# Fitting a nanobody to the strands of a PepSY-like domain

A surface built from β-strands poses an awkward chemical problem: greasy side chains lie among charged ones, and a binder must cover the first without stranding the second. Here that surface belonged to a beta-lactamase-inhibitor-like PepSY-like domain-containing protein from Niastella yeongjuensis, and the binder was a 115-residue nanobody. Every structure and binding outcome below was a computational prediction, not a measurement.

Target: MEEKIADNVQKKFSKNFPGITGEVWATLRNGYEVVFKNGKVQNRVFLTRKGNIKYQISYYTEAELPADVRKRVKSEFFDYNIFCVQEINYNQAKIYLVTLEDKTTWKVLRLDDNEMEVYKEFVKG

Starting nanobody: QVQLVESGGGLVQAGGSLRLSCAASGFIYSMIMIAWYRQAPGKEREWVAAIQLVLGLTKYADSVKGRFTISRDNAKNTVYLQMNSLKPEDTAVYYCYVFTELGYWGQGTQVTVSA

Computed backbone of the complex, before any changes:
């Protein structure tokens, strides 16, 4: 039972993420979590018991941020440094959490296809 | 629920060193960033350093660059602040803070730097 589910799940993972090595698996109550690097992008993928992707969280820096998303951020936050990005892929929807900083503030922006908002803000002092 | 416990503070002479620890418990699925803040008597809390736990990216306030180093030990769910070349103006209560949806502060650890 466990071996058969693991084989099927691993096969689907390799199909969805070809060429990945060094991945780390954890068994969850309702599926699996797999953590791996793909180039400069750190990924956490949550899989169903059948090996289908529930959602994926990708972590990276400004260099890996899609140019169109970067342009949207900079159009309103030109004076801010993009410190890091968390990209969430769920049910064909994509959400970016973009951490920005300037001298006095940390901001986390939330972006989807249509909107960009300041999700959280923290004072540096 | 998440808890943060700071330790490692104390009294030290100027020029000395201390290492602070911030132990996290309560398991959160994504502790994206942890920071150290400090608050001197009569002053507002100020940011000192931050680390992004997944990528290992670090950032420092100008006042501590070159003297303080933030690091992590993922196996122990602990973040460290190595403070070298301490100055009297570093005297403060040091707090760790996790940048989550709710945000959590530790209870603080006192650092006192004598001239």
């Amino acid at each position: 039972m466990e071996e058969k589910i693991a084989d099927n799940v691993q096969k689907k993972f390799s199909k969805n993420f070809p060429g990945i090595t060094g991945e780390v698996w954890a068994t969850l109550r309702n599926g699996y979590e797999v953590v791996f690097k793909n180039g400069k992008v750190q990924n956490r993928v949550f899989l169903t018991r059948k090996g289908n992707i529930k959602y994926q969280i990708s972590y990276y820096t400004e260099a890996e941020l899609p140019a169109d998303v970067r342009k949207r951020v900079k159009s309103e936050f030109f004076d801010y440094n993009i410190f890091c990005v968390q990209e969430i892929n769920y049910n064909q929807a994509k959400i970016y959490l973009v951490t920005l900083e300037d001298k006095t503030t940390w901001k986390v922006l939330r972006l989807d296809d249509n909107e960009m908002e300041v999700y959280k803000e923290f004072v540096k002092g | 629920q998440v808890q943060l416990v700071e330790s490692g503070g104390g009294l030290v002479q100027a020029g000395g060193s201390l290492r602070l620890s911030c132990a996290a418990s309560g398991f959160i699925y994504s502790m994206i960033m942890i920071a150290w803040y400090r608050q001197a008597p009569g002053k507002e809390r100020e940011w000192v350093a931050a680390i992004q736990l997944v990528l290992g990216l670090t950032k420092y306030a100008d006042s501590v660059k070159g003297r303080f180093t933030i690091s992590r030990d993922n196996a122990k769910n602990t973040v460290y602040l190595q403070m070298n070349s301490l100055k009297p103006e570093d005297t403060a209560v040091y707090y760790c803070y996790v940048f989550t949806e709710l945000g959590y502060w530790g209870q603080g650890t006192q650092v006192t730097v004598s001239a």

Numbering ran sequentially along each chain, not by an antibody scheme. Each candidate was built on the running best, initially the starting nanobody, and edits always refer to the binder.

## The aromatic patch and its charged rim

The first candidate combined K59D, L102F and G103Q. In CDR2, K59 had lain against target F83 and W106 and formed a salt bridge with target E101, while CDR3 residues L102 and G103 grazed target K120. Together the edits were predicted to disfavor binding. D59 found a salt bridge with target K124 but sat near the like charge of target E101 and gave up the aromatic contacts, a plausible cost.

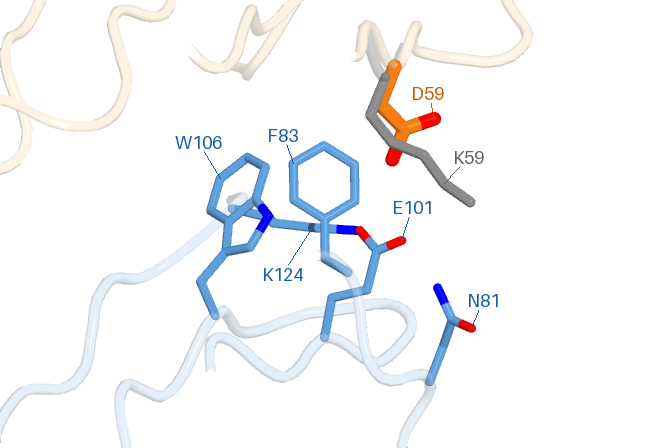
K59D beside target F83, E101, W106 and K124, with the old side chain gray, the new one orange and target residues blue. Dashes in these pictures mark polar contacts in a single prediction; a bond that most other predictions lack is treated as absent in the text.

Next came Y29F, F99W and L102V. The backbone of Y29 in CDR1 had hydrogen-bonded to target R44, F99 in CDR3 had rested on target W106 and F122, and L102 had brushed target K120. I'd call this set neutral for predicted binding. F29 and W99 kept their predecessors' contacts, suggesting room for a larger ring at 99. V102 had no steady partner, and framework Y37 lost its hydrogen bond to the backbone of target V123.

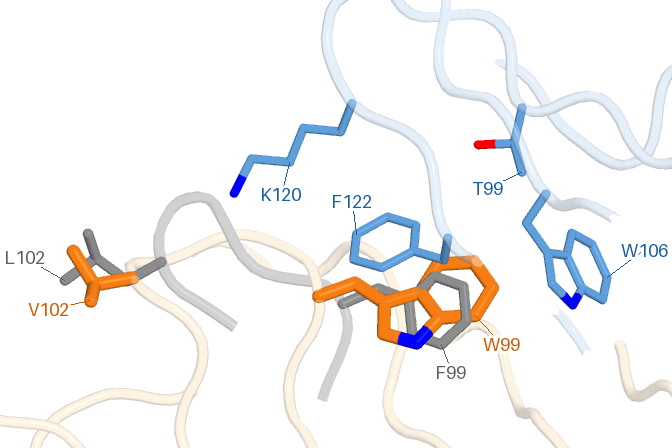
F99W and L102V with target W106, K120 and F122.

Q52N, K59R and E101S altered CDR2's contact with target C84, the salt-bridging lysine, and a CDR3 glutamate that hydrogen-bonded to target Y119 and K120. Versus the running best, this variant was predicted to bind about equally well. R59 reproduced the lysine's contacts, as suited another long cation. N52 made only light contact, and S101 kept the backbone bond to target K120 but lost the bond to Y119.

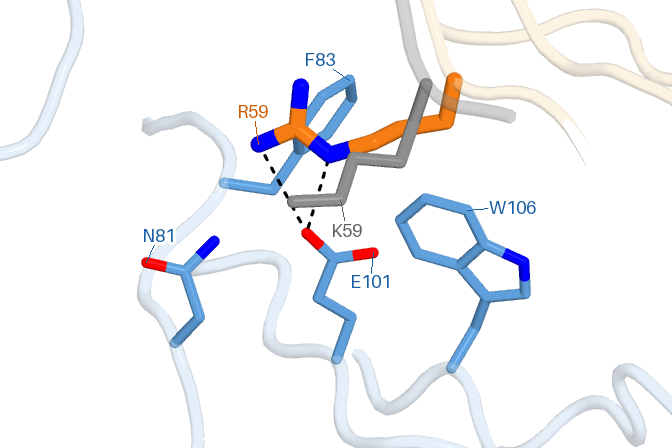
K59R with target F83, E101 and W106.

## CDR1 and the base of CDR3

Y29F returned with Y97D, changing the residue bonded to target R44 and a CDR3 tyrosine lying against target F122. The candidate's predicted binding was judged far worse. D97 traded that ring contact for a salt bridge with target K120, F29 lost the backbone bond, and binder Y37 again lost its bond. Since Y29F had appeared in a neutral set, the likelier culprit was a charge placed beside hydrophobic target F122.

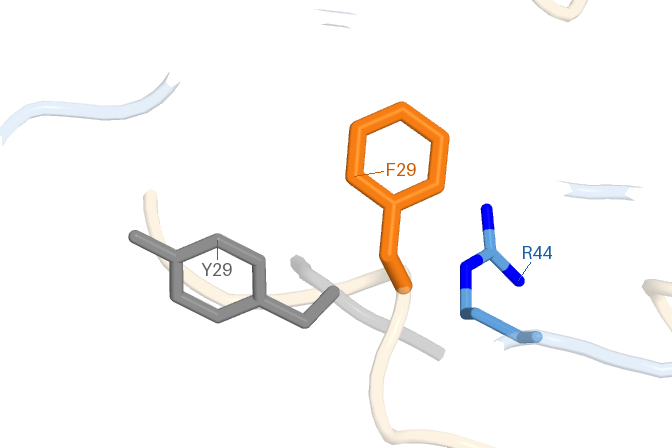
Y29F beside target R44.

S30I and Y97M replaced a CDR1 serine that skimmed target R44 and the same tyrosine over target F122. The pair favored binding in the prediction and became the running best. I30 settled against target I57 and I88, with backbone hydrogen bonds to target Y59 and Q86, while M97 kept F122 covered. Binder M31 gained contact with target Q86 and L97 as binder I32 loosened. Burying a branched hydrocarbon among isoleucines probably helped, though neither edit was tested alone.

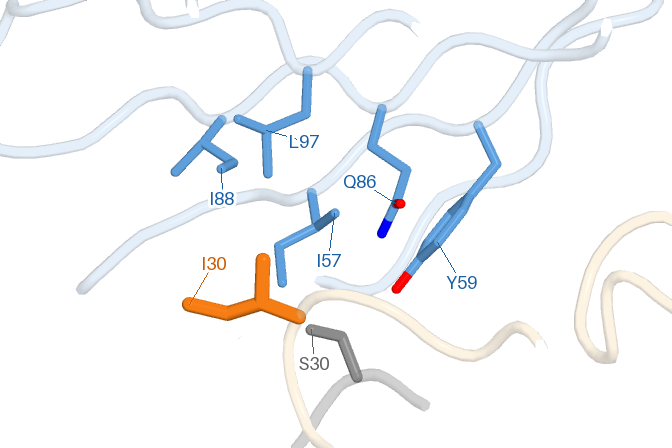
S30I with target I57, Y59, Q86 and I88, the old binder laid onto the new pose.

I28D and I32V changed two CDR1 isoleucines, both lightly touching target R44, with I32 also grazing target Y59 and Q86. I'd call the pair a predicted winner, and it was carried forward. V32 sat firmly against target Y59 and Q86, whereas D28 had no steady partner. Binder Y29 exchanged its bond to target R44 for packing, binder A50 met target W106, and binder M31 lost its recent contacts. The smaller valine may have let the loop seat better.

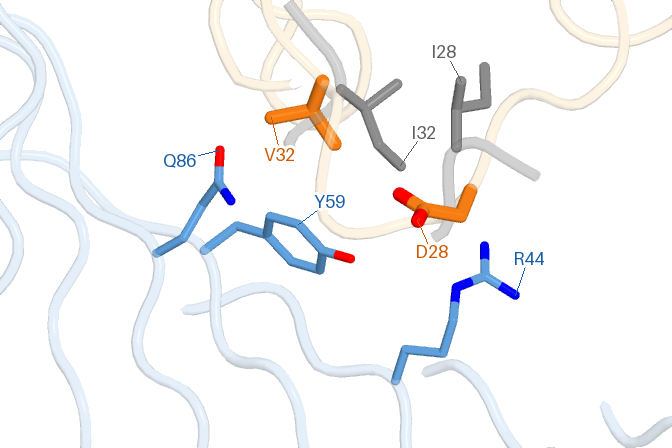
I32V and I28D with target R44, Y59 and Q86.

## CDR2 and CDR3 across the sheet

The next candidate carried Q52N, T100S and L102D. Q52 had leaned on target C84, T100 had skimmed target V108 and Y119, and L102 had grazed target K120. Versus the running best, it was predicted to be the stronger binder, so all three edits stayed. The new residues touched the target only lightly, and their contacts did not explain the gain. Elsewhere, binder I30 met target I57 and framework E46 reached target G125, while binder L57 left target T61.

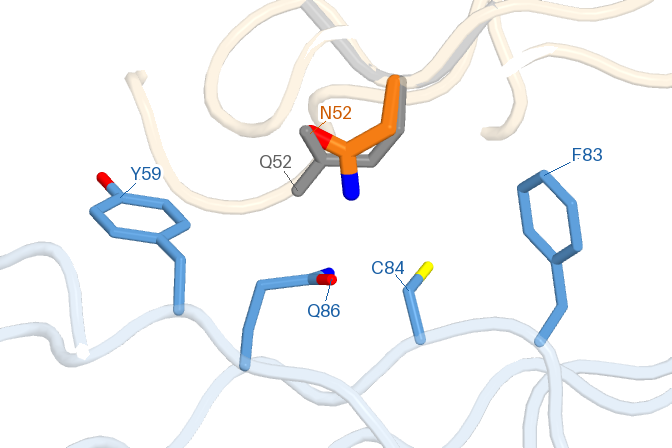
Q52N with target F83, C84 and Q86.

L57I and S100G changed a CDR2 leucine resting on target F83 and a serine brushing target K120 and F122. Predicted binding was judged equivalent, leaving the running best in place. Both replacements kept those contacts, so the leucine's exact branching seemed unimportant. Binder M31 and D102 gained packing against target L97 and K120 respectively, but binder E101 lost its backbone bond.

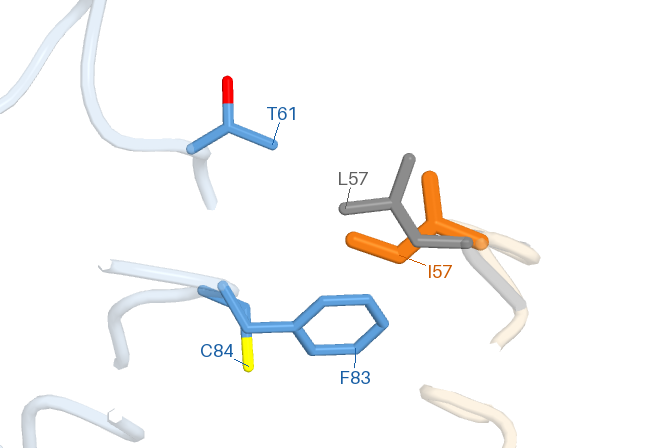
L57I with target T61, F83 and C84.

M33F, L57F and E101D followed. M33 in CDR1 had spanned target F83, C84 and W106, L57 had met target F83, and binder E101 had held target K120. The combination was predicted to disfavor binding strongly. F33 reached target T99 but left W106, and binder I30, E46 and L55 each lost a contact. F57 added target T61, and D101 bonded to target Y119 and K120. Rigid rings may have fitted around target F83 less well than flexible chains.

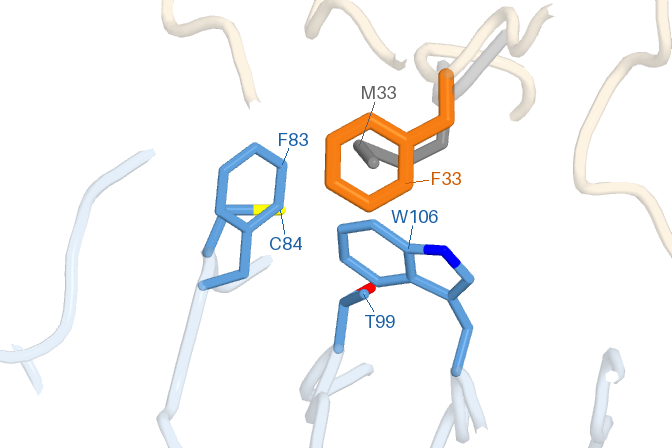
M33F with target F83, C84, T99 and W106.

V32A, L57F and K59S altered the valine against target Y59 and Q86, the leucine on target F83, and the lysine paired with target E101. I'd call this set a predicted loser. A32 retained only a glancing touch on target Y59, and F57 again reached target T61. S59 kept the aromatic contacts but offered target E101 a hydrogen bond in place of a salt bridge. Thinner packing and the missing charge could both have contributed.

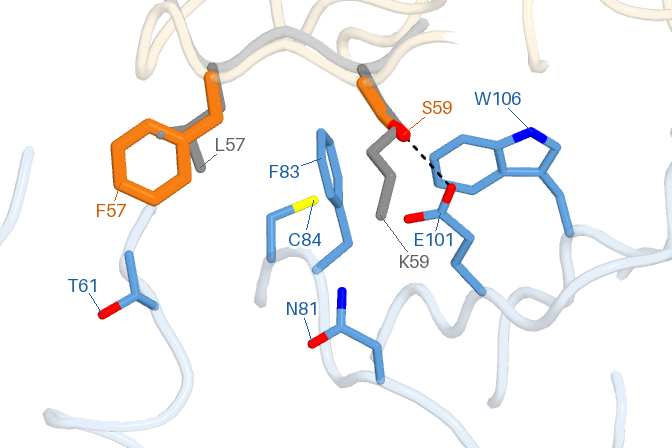
K59S and L57F with target T61, F83, E101 and W106.

## Around target W106 and F122

A50G, F99M and G103A came next. A50 had touched target W106, F99 had bridged target W106 and F122, and G103 had grazed F122. Versus the running best, this variant was probably the weaker binder by prediction. G50 lost steady contact, although M99 kept both partners and A103 pressed closer to target F122. Removing a methyl and a ring may have left target W106 less snugly covered.

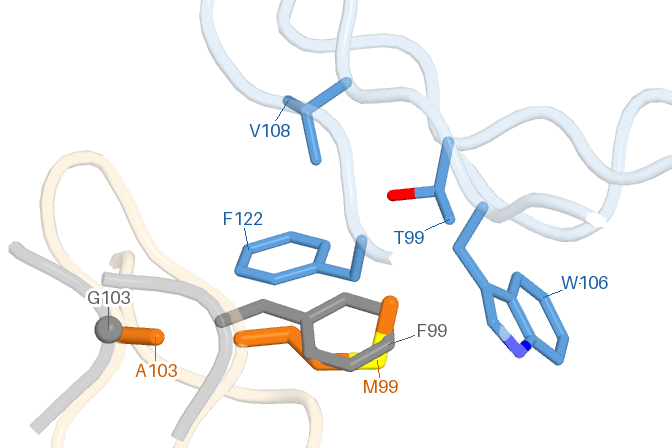
F99M and G103A with target W106, V108 and F122.

## The CDR1 and CDR2 flank

Y29W and L57R replaced the tyrosine that lay against target R44 and bonded to target Y59 through its backbone, and the leucine on target F83. Predicted binding was judged equivalent, and the edits were not kept. W29 preserved both interactions, though binder I30 slipped from target I57. R57 lay against target F83 and hydrogen-bonded to its backbone, so arginine's hydrocarbon stem apparently could stand in for leucine.

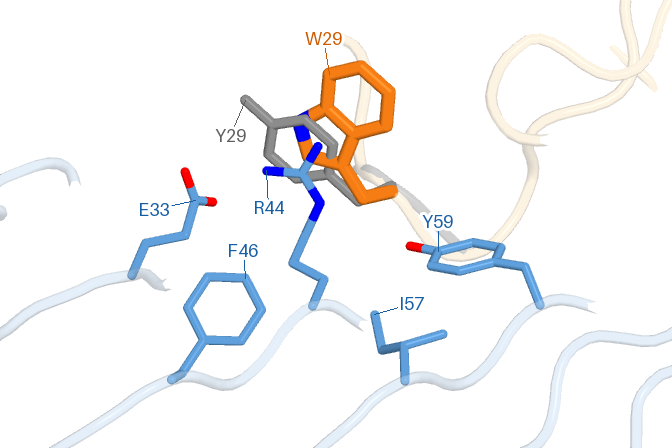
Y29W with target R44, F46 and Y59.

N52G and L57G removed two CDR2 side chains, one grazing target C84 and Q86, the other covering target F83. The pair was predicted to disfavor binding strongly. Both glycines made only faint contact with target F83. CDR1 shifted too: binder Y29 left target R44 and Y59 for Y55, and binder I30 left target I57 for L97. Lost packing and a floppier CDR2 were plausible causes.

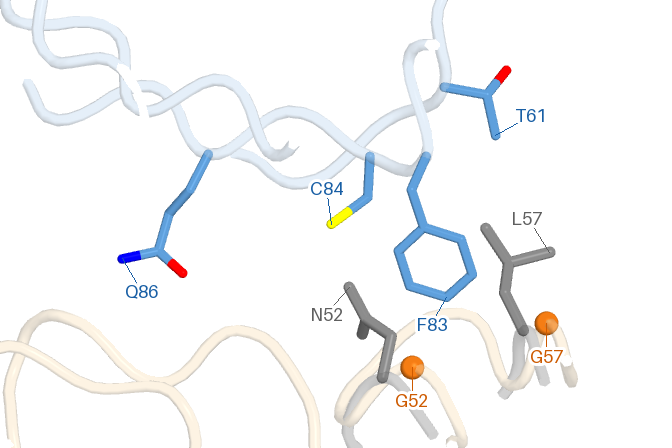
L57G and N52G with target F83, C84 and Q86.

Y29F was then paired with L55H. Y29 had engaged target R44 and Y59, and L55 in CDR2 had nestled among target Q42, Y59 and Y60. I'd call this pair a loser for predicted binding. F29 kept its contacts and added target F46. H55 bonded to the backbone of target Y59 but lost Q42, and binder E46 left target G125. A polar ring may have suited the two tyrosines less than leucine did, though its effect was not isolated.

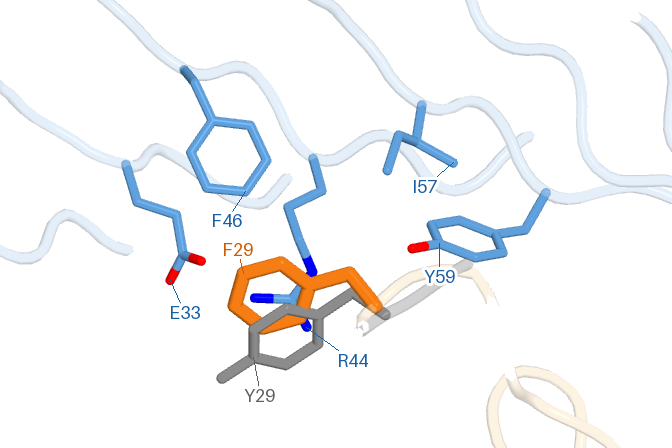
Y29F with target R44, F46 and Y59.

## Target F83 and the strand beside CDR3

L57I with S100A revisited the leucine on target F83 and the serine skimming target K120 and F122. Versus the running best, this variant was expected to bind equally well and was not adopted. I57 held target F83, and A100 brushed only K120. Binder Y29 gained a bond to target E33, while binder L55 and K59 lost some packing. Position 100 again seemed indifferent among small residues.

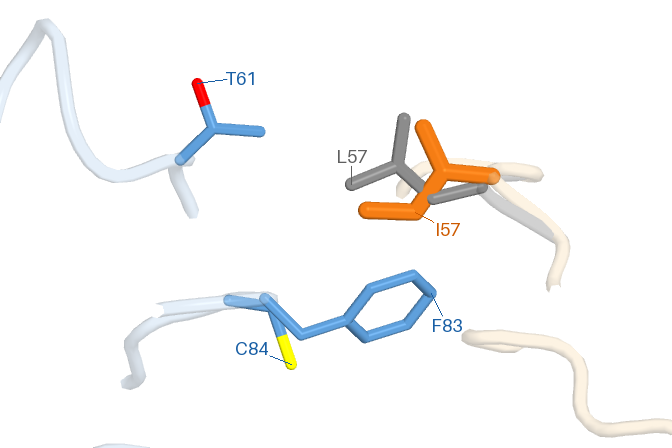
L57I with target T61, F83 and C84.

M97Y, F99A and E101R all fell in CDR3, where M97 had touched target F122, F99 had covered target W106 and F122, and binder E101 had bonded to target K120. Predicted binding was judged worse. Y97 and A99 still met target F122, but A99 no longer reached W106. R101 lay against target Y119 and lost the bond to K120. Uncovering the tryptophan and bringing a cation near that lysine were both possible costs.

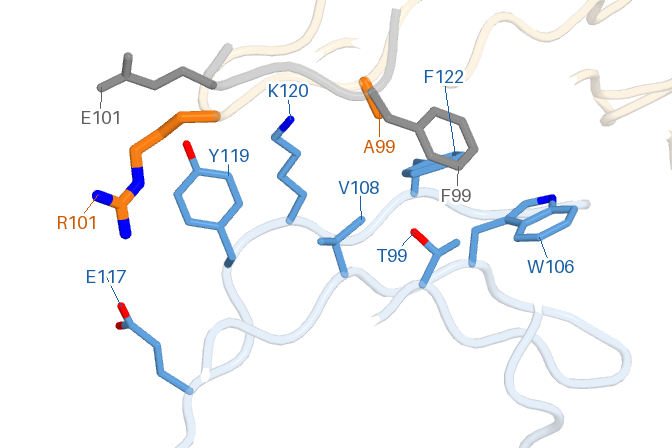
F99A and E101R with target W106, Y119, K120 and F122.

## What this target wanted

The best design carried I28D, S30I, I32V, Q52N, Y97M, T100S and L102D. It was predicted to bind far better than the start, with a confidently modelled interface.

Final nanobody: QVQLVESGGGLVQAGGSLRLSCAASGFDYIMVMIAWYRQAPGKEREWVAAINLVLGLTKYADSVKGRFTISRDNAKNTVYLQMNSLKPEDTAVYYCMVFSEDGYWGQGTQVTVSA

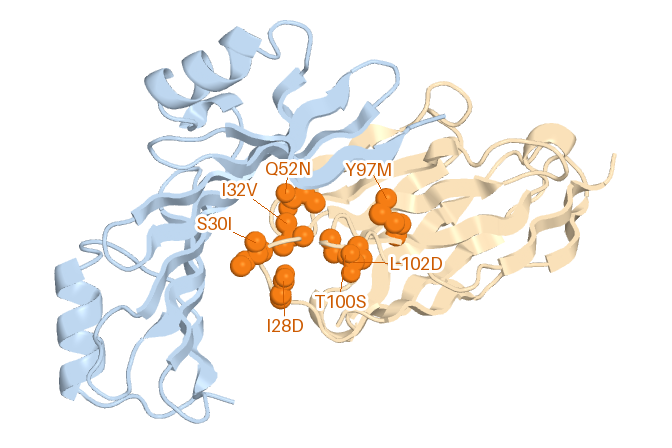
The whole final complex, target pale blue and binder pale orange, with side chains that differ from the start as orange spheres.

The predictions favored hydrophobic cover for the target's aromatic residues: binder M33 across target F83 and W106, A50 against W106, an aromatic at 99 over W106 and F122, and uncharged methionine at 97 beside F122. Framework W47 and Y37 secured the target's C-terminal strand. On the other flank, they favored an aromatic at binder 29 against target R44, branched I30 and V32 near target I57, Y59 and Q86, and binder V54 and L55 against target Y59.

Binder position 59 appeared to need a long cation, lysine or arginine, facing target E101. Position 57 accepted leucine, isoleucine or arginine against target F83, and position 100 accepted several small residues.

The predictions argued against aspartate at binder 59 or 97, glycine in the CDR2 contact positions, phenylalanine at 33 or 57, histidine at 55, and trimming 32, 59 or 99. Because edits always came in groups, these remained inferences, but a new salt bridge or hydrogen bond repeatedly failed to make up for lost packing.